# An antibody Fv against the flagellar assembly factor FliW

The target was the bacterial protein FliW, and the binder was an antibody Fv. All structures and effects reported here came from a structural model and are plausible but untested predictions.

Target sequence: MKVDTKYFGEIEIGEEKILHFPQGLFGFDEYKDFTILYDNEEEGEPFFSWLQCVTEKSLAFPIVNPFKIREDYDPIVEDALLEPIGDCKPDELLVFLLATVPSDPKKASVNMKAPLVINTVNRRGMQLIVENEDYEIRHMIIKEKD

Starting design: VH: QVQLVQSGAEVKKPGASVKVSCKASGYTDDDMILSWVRQAPGQGLEWMGVIKDETIALYAQKLQGRVTMTTDTSTSTAYMELRSLRSDDTAVYYCARKGEYYIDVWGQGTTVTVSS VL: DIQMTQSPSSLSASVGDRVTITCRASEDIDNYLSWYQQKPGKAPKLLIYAANKLYTGVPSRFSGSGSGTDFTLTISSLQPEDFATYYCQQRVSRHTFGQGTKLEIK

Predicted structure:
Amino acid sequence: MKVDTKYFGEIEIGEEKILHFPQGLFGFDEYKDFTILYDNEEEGEPFFSWLQCVTEKSLAFPIVNPFKIREDYDPIVEDALLEPIGDCKPDELLVFLLATVPSDPKKASVNMKAPLVINTVNRRGMQLIVENEDYEIRHMIIKEKD
Amino acid sequence: QVQLVQSGAEVKKPGASVKVSCKASGYTDDDMILSWVRQAPGQGLEWMGVIKDETIALYAQKLQGRVTMTTDTSTSTAYMELRSLRSDDTAVYYCARKGEYYIDVWGQGTTVTVSS
Amino acid sequence: DIQMTQSPSSLSASVGDRVTITCRASEDIDNYLSWYQQKPGKAPKLLIYAANKLYTGVPSRFSGSGSGTDFTLTISSLQPEDFATYYCQQRVSRHTFGQGTKLEIK
């Protein structure tokens, strides 16, 4: 299918790459269908990816692989809270962190407390609040300079 | 308990810019999502856009390119800047809190008059 | 953009009357529809969300119904403080408002 995107123009996306979020995202519950887009991979794996809304060109959320932030990222979630995305094994889940990327790059952060969790078997995703007491909503990405 | 308090009235000439502020009190910093809505004299409500953390902004198509919405979490203040003002931009401008299911808290409104 | 058309544009009614205001969407918006009340010189107030859910503190004489493209706001027994303009808003894409319905009390 053809998708208009915020940063990559109009692109052809296979139906198998469309992710469905039955509850949307926090504050954006009306937007249900997304695909993950990467910047060019000429320089290896990019730090940010984009969760692009399929139906709204201007809506794309920056996301980060949590292991780039913390190698031992391990969200604690009651199994019942995962019901909207159905049953799956832990190794069938993808986890991403939503980023906030303001104009001052030193203030960039990730939300470790409310990750995105994607069931790769059925391509359903959700945002949820984890029980980890030390995970912050605004975890700073950029470390202090030399 | 959340209140949104907006900056005062402004008078501008065509071609100028205006920046309206919206300060939240009693509000946590978490996921401050604000909509901006304007109302020309004697007219209905017009949705202008929504912003979350400067990172996510969705603007009304007819304002695309002329409007910028920003936030400053250190002061719990949001801003809406409208550039290249025209006489038909004369309106009351509202900020409003977007919750998960509804928009429930509105600022008092800021009157912007664009005249020569 | 999804167009929202309200009917009527204005009406006059007496205290105690049952009042019905309709809103039609140009495409299916499921139940993503809110109703607002606005009095002169004041910011709008939320009445109804998700088409039929009453916002906290709103009097029970207000009710909403409908889904898809056709929606109704009903005031079961009009009170003097209900003189206002009423707006519907869709929340599917770019959150457009209806043009408004001005309710005047005879």

Numbering is sequential along each chain. Binder residues are marked heavy or light, and all others belong to the target.

The starting design sat over the target loop around G27 to K32. Heavy I33, heavy K52 and heavy I56 gathered around F28, while heavy K98 and light R91 paired with the acidic residues beside it. On the flanks, light R94 formed a salt bridge with E56, and heavy D53 formed one with R138.

## The F28 patch and the neighboring acidic residues

Step 1 was heavy D30E + heavy K52S + heavy T55M + light V92N. Heavy K52 had rested against F28, and heavy T55 had met P62, T100 and the V101 backbone; the other two made only marginal contact. Applied to the running best, the starting design, these edits were predicted to disfavor binding. No reliable pose emerged, but serine may have been too short to cover F28.

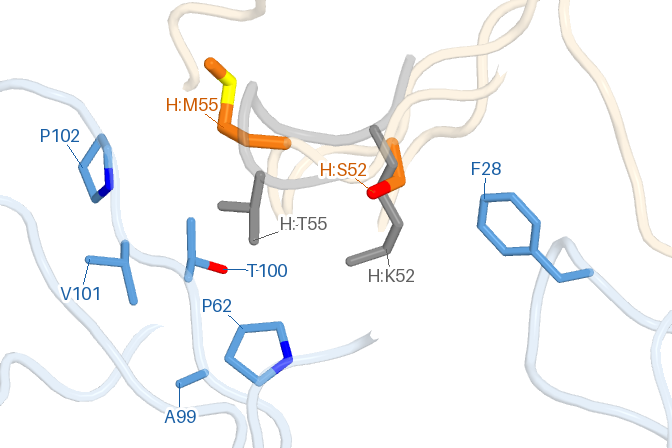
Heavy T55M and heavy K52S near target F28, P62 and T100, with old side chains gray, new ones orange and target residues blue. Dashes in these pictures mark polar contacts in a single prediction; the discussion ignores those that don't recur across predictions.

Step 2 combined heavy L58F + heavy G99S + heavy Y101T + light Y32R. Heavy L58 had lain against E56, light Y32 had engaged E30 and K32, and the others had grazed G27 and D29. The overall prediction was much poorer binding. The placement was uncertain, although an arginine near K32 could have introduced repulsion.

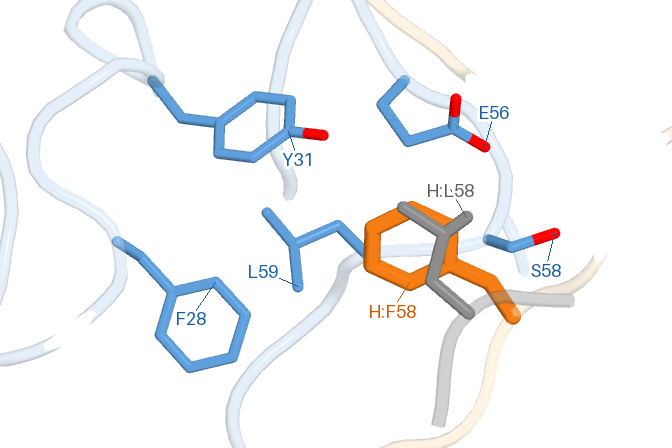
Heavy L58F with target F28, Y31, E56, S58 and L59.

Step 3 made heavy T55G + heavy K98I + light R91Y + light V92S. Heavy K98 had bonded to the G27 backbone and E30, and light R91 had bridged D29 and E30. Following these edits, the binder was expected to bind less tightly. The pose shifted, and the glycine lost the threonine's contacts. Light S92 gained a backbone hydrogen bond to K32, but removing the positive charges facing the acidic loop probably cost more.

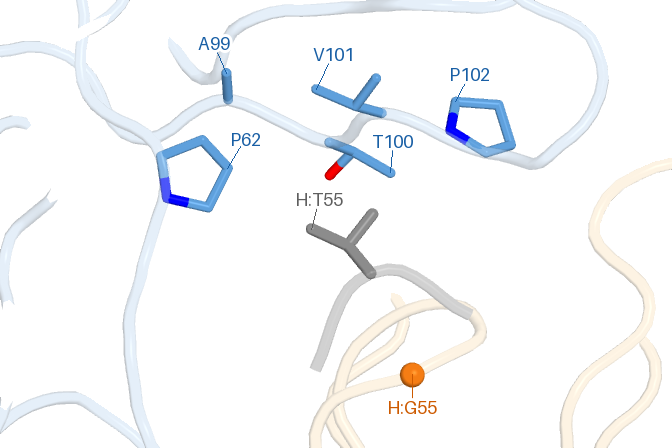
Heavy T55G beside target P62, T100 and V101.

Step 4 introduced heavy E54P + heavy L58I + heavy E100R + light R91S. The glutamates had only skirted the target, whereas heavy L58 touched E56 and light R91 paired with D29 and E30. The set disfavored binding in the model. Heavy P54 reached T100 and P102, heavy I58 added Y31 and L59, and heavy R100 bridged to D29. These gains apparently did not offset losing the light R91 salt bridges and the heavy T55 bond to V101.

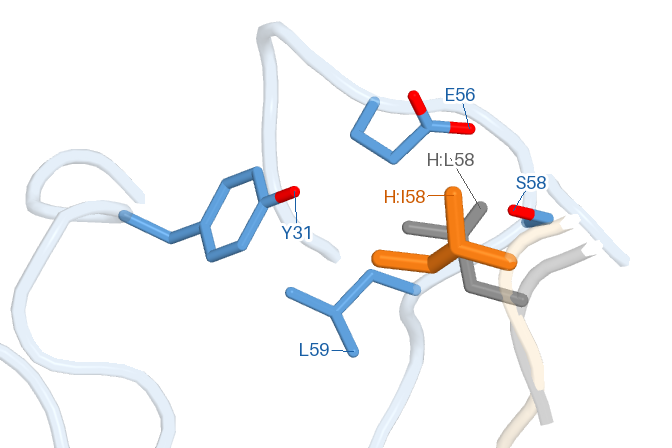
Heavy L58I among target Y31, E56, S58 and L59.

## The F26 edge and the heavy CDR-H2 surface

Step 5 was heavy D31W + heavy D53S + heavy G99K + light V92S. Heavy D31 had no lasting contact, heavy D53 had met T100 and R138, and the others had brushed G27 and E30. The net result was improved predicted binding, and this variant became the running best.

Heavy W31 settled against F26, while heavy S53 gave up the R138 salt bridge and heavy K99 found no stable partner. Heavy L58 extended to Y31 and S58, and heavy T55 traded P62 and V101 for a backbone bond to K6. Burial of the tryptophan against an aromatic neighbor was a plausible cause, though no variant isolated it.

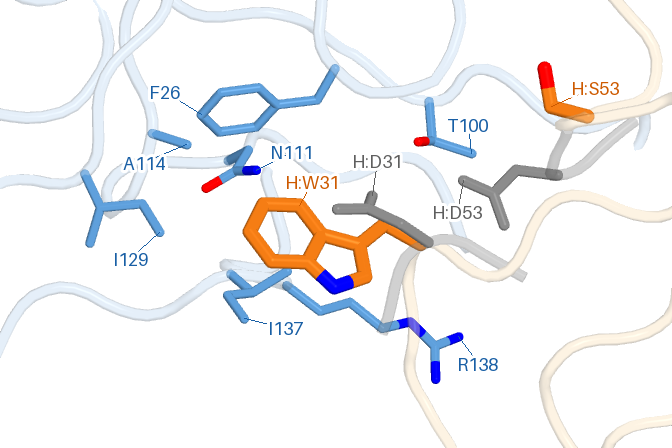
Heavy D53S and heavy D31W with target F26, T100, I137 and R138.

Step 6 combined heavy I33V + heavy I56L + heavy L58G + light Y32W. The isoleucines had flanked F28, heavy L58 had covered Y31, E56 and S58, and light Y32 had hydrogen-bonded to K32. After these edits, looser binding was expected. In a shifted pose, heavy L56 left F28, heavy G58 offered little surface, and light W32 moved to Q23 and D29. Light R91 also lost E30, suggesting that the disturbance had spread.

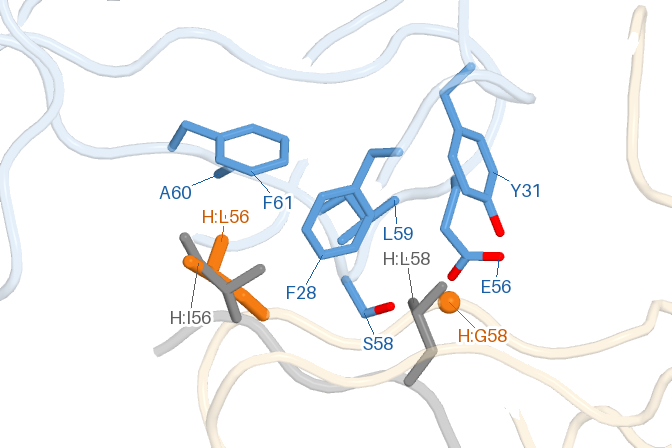
Heavy I56L and heavy L58G near target F28, Y31, L59 and F61.

Step 7 made heavy D30Q + heavy I33P + heavy E100D + light R91K. Heavy D30 had grazed I137, heavy I33 had contacted G27 and F28, heavy E100 had bonded to the G27 backbone, and light R91 had bridged D29 and E30. The edits were predicted to disfavor binding strongly. The model could not place the complex reliably. Proline may have distorted its loop, and the shorter charged side chains may have missed their partners.

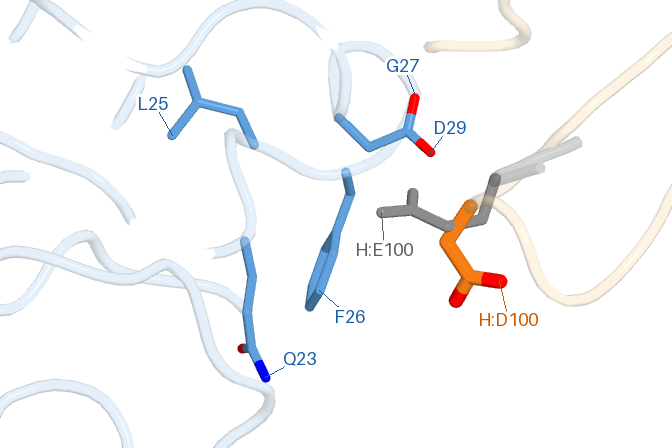
Heavy E100D near target F26, G27 and D29.

Step 8 introduced heavy T55E + heavy E100R + heavy I103L + light S92E. Heavy T55 had bonded to K6 and heavy E100 to G27, despite the nearby negative charge of D29; the others contributed little contact. On balance, computed binding was far poorer. Heavy E55 kept K6 and added the V101 backbone, but heavy R100 lost the G27 bond and touched D29 without a salt bridge. Heavy Y101 lost D29 and light Y32 lost E30, so a loosened hold on this loop was a possible cause.

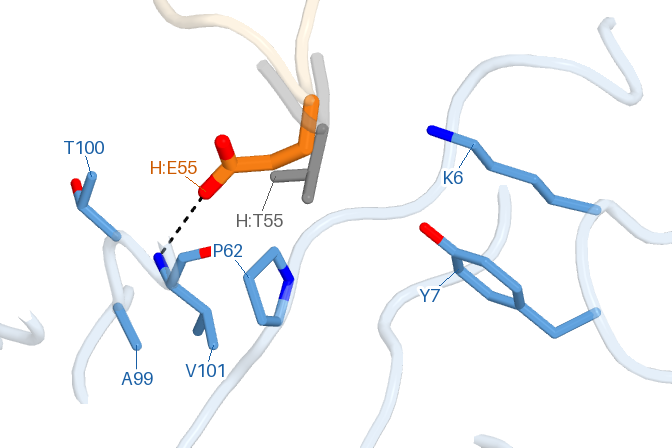
Heavy T55E near target K6, P62 and V101.

Step 9 was heavy T55L + heavy A57I + heavy Y101R + light Y32D. The original residues had, respectively, bonded to K6, skimmed S58, leaned on D29, and engaged E30 and K32. With these edits, the binder was expected to bind much less tightly. No dependable pose was obtained. An aspartate in place of a ring beside E30 may have been repelled.

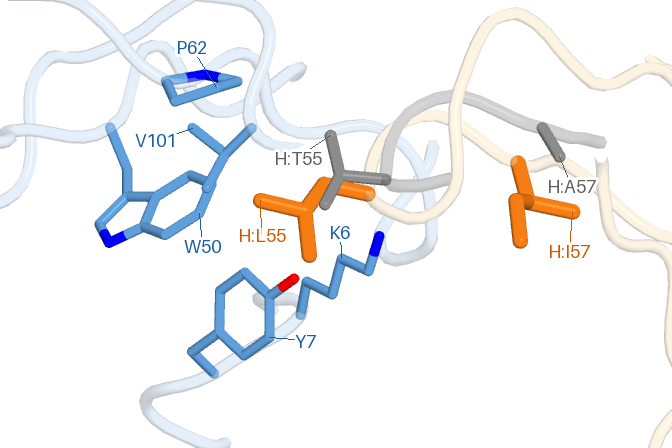
Heavy T55L and heavy A57I near target K6, Y7 and P62.

Step 10 combined heavy D30T + heavy I56V + heavy A57Y + light Y32F. Heavy I56 had spanned F28, F61 and P62, light Y32 had engaged E30 and K32, and the others had brushed I137 and S58. The combination disfavored predicted binding. Heavy T30 reached R138, but heavy Y57 added little and heavy V56 lost P62. Light F32, lacking a hydroxyl, lost the hydrogen bond to K32, which probably contributed.

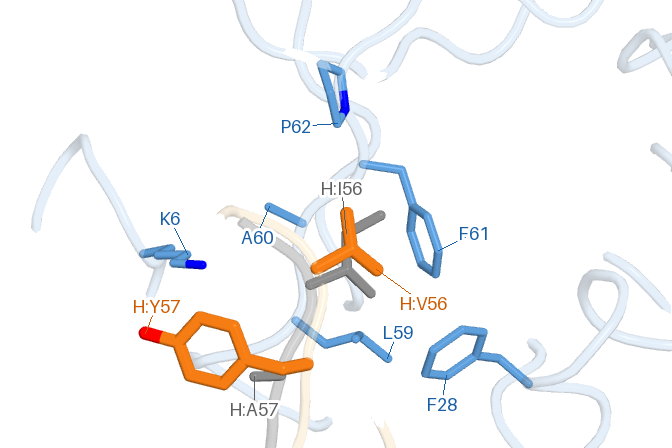
Heavy I56V and heavy A57Y with target K6, F28, F61 and P62.

## The E56 side and the light CDR-L3 loop

Step 11 made heavy I33V + heavy T55I + heavy I56V + light R94E. The isoleucines had flanked F28, heavy T55 had bonded to K6, and light R94 had paired with E56. The modelled outcome was far weaker binding. Both valines kept F28, and heavy I55 met F61 and T100, but light E94 had no stable contact. Reversing the charge opposite E56 was a likely liability.

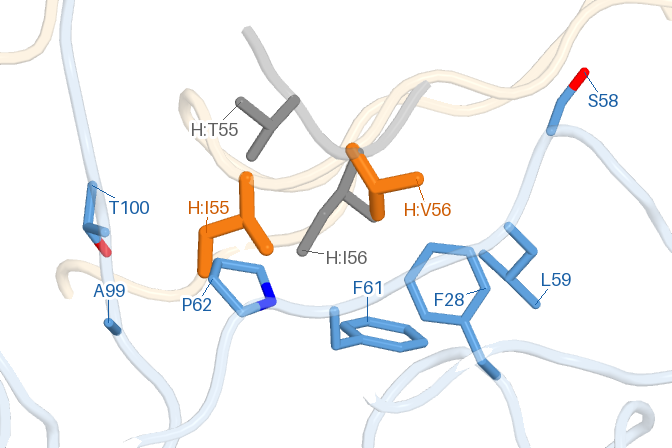
Heavy I56V and heavy T55I near target F28, L59, F61 and T100.

Step 12 introduced heavy E54W + heavy I56F + light R94G + light H95Y. Heavy E54 had bonded to the S103 backbone, heavy I56 had filled the F28 patch, and the light residues had held E56 and E30. Following these edits, much looser binding was expected. The pose was unresolved; added bulk and the missing salt bridge could both have mattered.

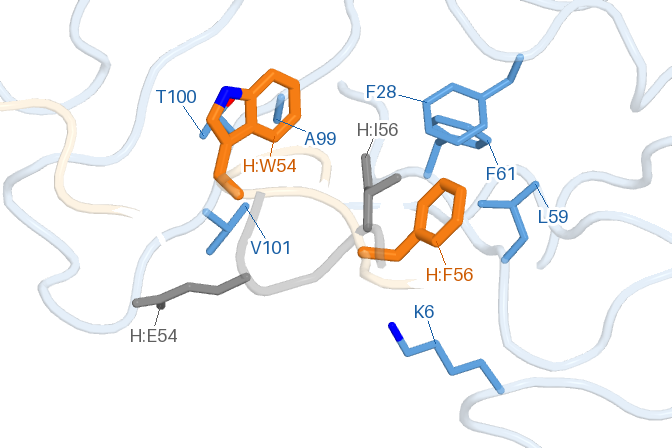
Heavy I56F and heavy E54W laid onto the earlier design's pose, near target F28, F61 and T100.

Step 13 was heavy D30S + heavy S53N + heavy L58K + light R91M. Heavy L58 had covered Y31, E56 and S58, light R91 had bridged D29 and E30, and the others were peripheral. These edits strongly disfavored binding in the model. No trustworthy placement resulted, but neutral methionine could not have preserved the arginine's salt bridges.

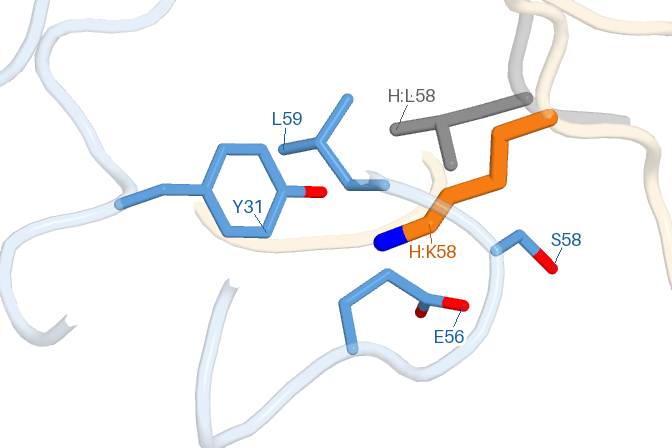
Heavy L58K laid onto the earlier design's pose, beside target Y31, E56, S58 and L59.

## The CDR-H2 rim and the D29 to K32 segment

Step 14 combined heavy T55D + heavy A57T + light R91Y + light S92N. Heavy T55 had bonded to K6, light R91 had paired with D29 and E30, and the others had grazed S58 and E30. Overall, predicted binding was much poorer. The pose remained uncertain, although adding an acid while removing an arginine probably suited this acidic site badly.

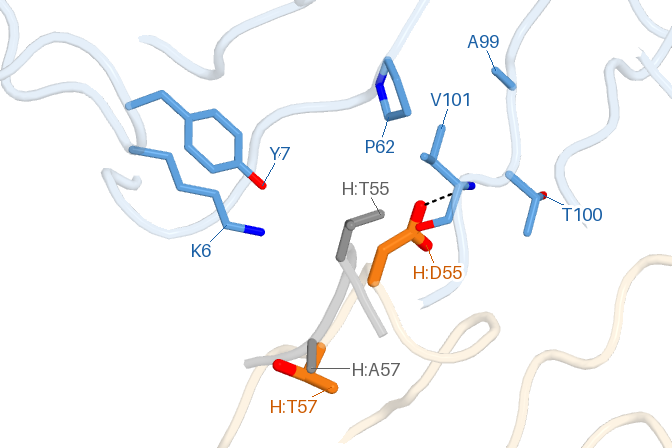
Heavy T55D and heavy A57T near target K6, P62 and T100.

Step 15 made heavy S53D + heavy A57T + heavy Y101F + light S93G. Heavy Y101 had leaned on D29, and the others had skimmed T100, S58 and Y31. After these edits, the binder was expected to bind more tightly, and it became the running best. Heavy F101 kept D29, and the restored heavy D53 did not regain R138. The bonds from heavy E54 to S103 and heavy T55 to K6 disappeared, so the contacts did not explain the gain.

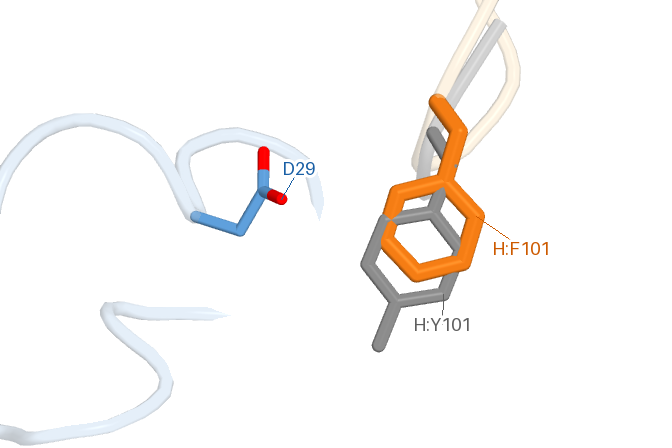
Heavy Y101F beside target D29.

Step 16 introduced heavy I33N + heavy T55Y + light Y32D + light R94I. Heavy I33 had touched G27, heavy T55 had only loose contacts, light Y32 had engaged E30 and K32, and light R94 had bridged to E56. Applied to the running best, the set was predicted to disfavor binding strongly. No credible pose was found, perhaps because both light-chain edits weakened charge complementarity.

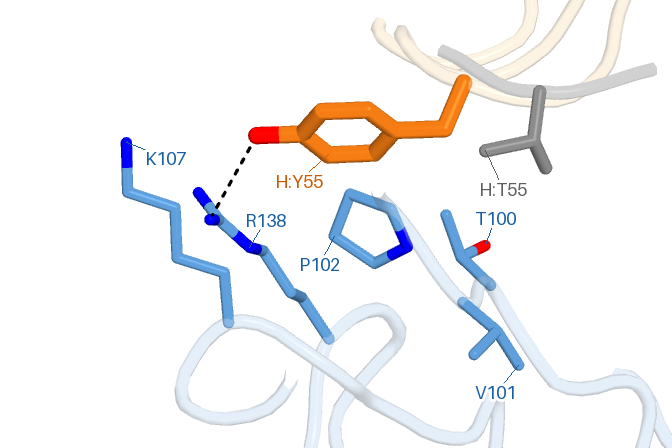
Heavy T55Y near target T100, V101 and P102.

## The whole interface

The best design came from step 15 and carried heavy D31W + heavy A57T + heavy G99K + heavy Y101F + light V92S + light S93G. Its predicted binding was far better than that of the starting design, with moderate confidence in the modelled interface.

Final design: VH: QVQLVQSGAEVKKPGASVKVSCKASGYTDDWMILSWVRQAPGQGLEWMGVIKDETITLYAQKLQGRVTMTTDTSTSTAYMELRSLRSDDTAVYYCARKKEFYIDVWGQGTTVTVSS VL: DIQMTQSPSSLSASVGDRVTITCRASEDIDNYLSWYQQKPGKAPKLLIYAANKLYTGVPSRFSGSGSGTDFTLTISSLQPEDFATYYCQQRSGRHTFGQGTKLEIK

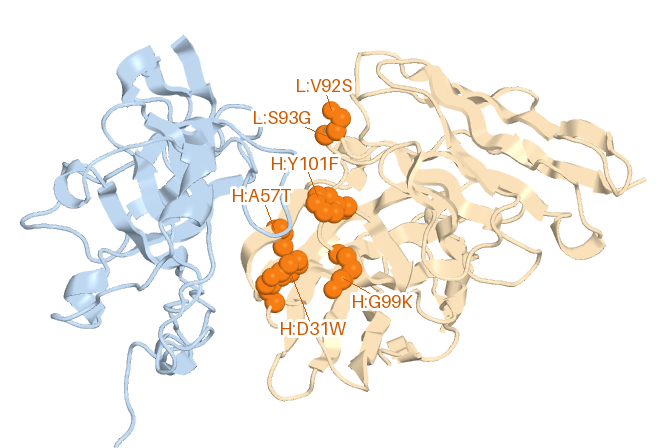
The final complex, with the target pale blue, the binder pale orange and side chains that differ from the start as orange spheres.

Because edits always came in groups, preferences at single positions remained inferences. The predictions favored nonpolar cover of the target's F26 to F28 stretch and nearby residues: tryptophan at heavy 31 against F26, isoleucines at heavy 33 and heavy 56 against G27, F28 and F61, and leucine at heavy 58 against Y31. The long side chain of heavy K52 also covered F28.

Around that patch, they favored arginine at light 91 for D29 and E30, arginine at light 94 for E56, and tyrosine at light 32 for E30 and K32. Heavy K98 and heavy E100 bonded to the G27 backbone, and an aromatic ring at heavy 101 lay against D29. The R138 salt bridge appeared dispensable.

The predictions argued against removing either light-chain arginine, placing new acids near E30 or E56, or reshaping the side chains around F28. Every variant that replaced heavy T55 also fared worse, although its contacts did not show why.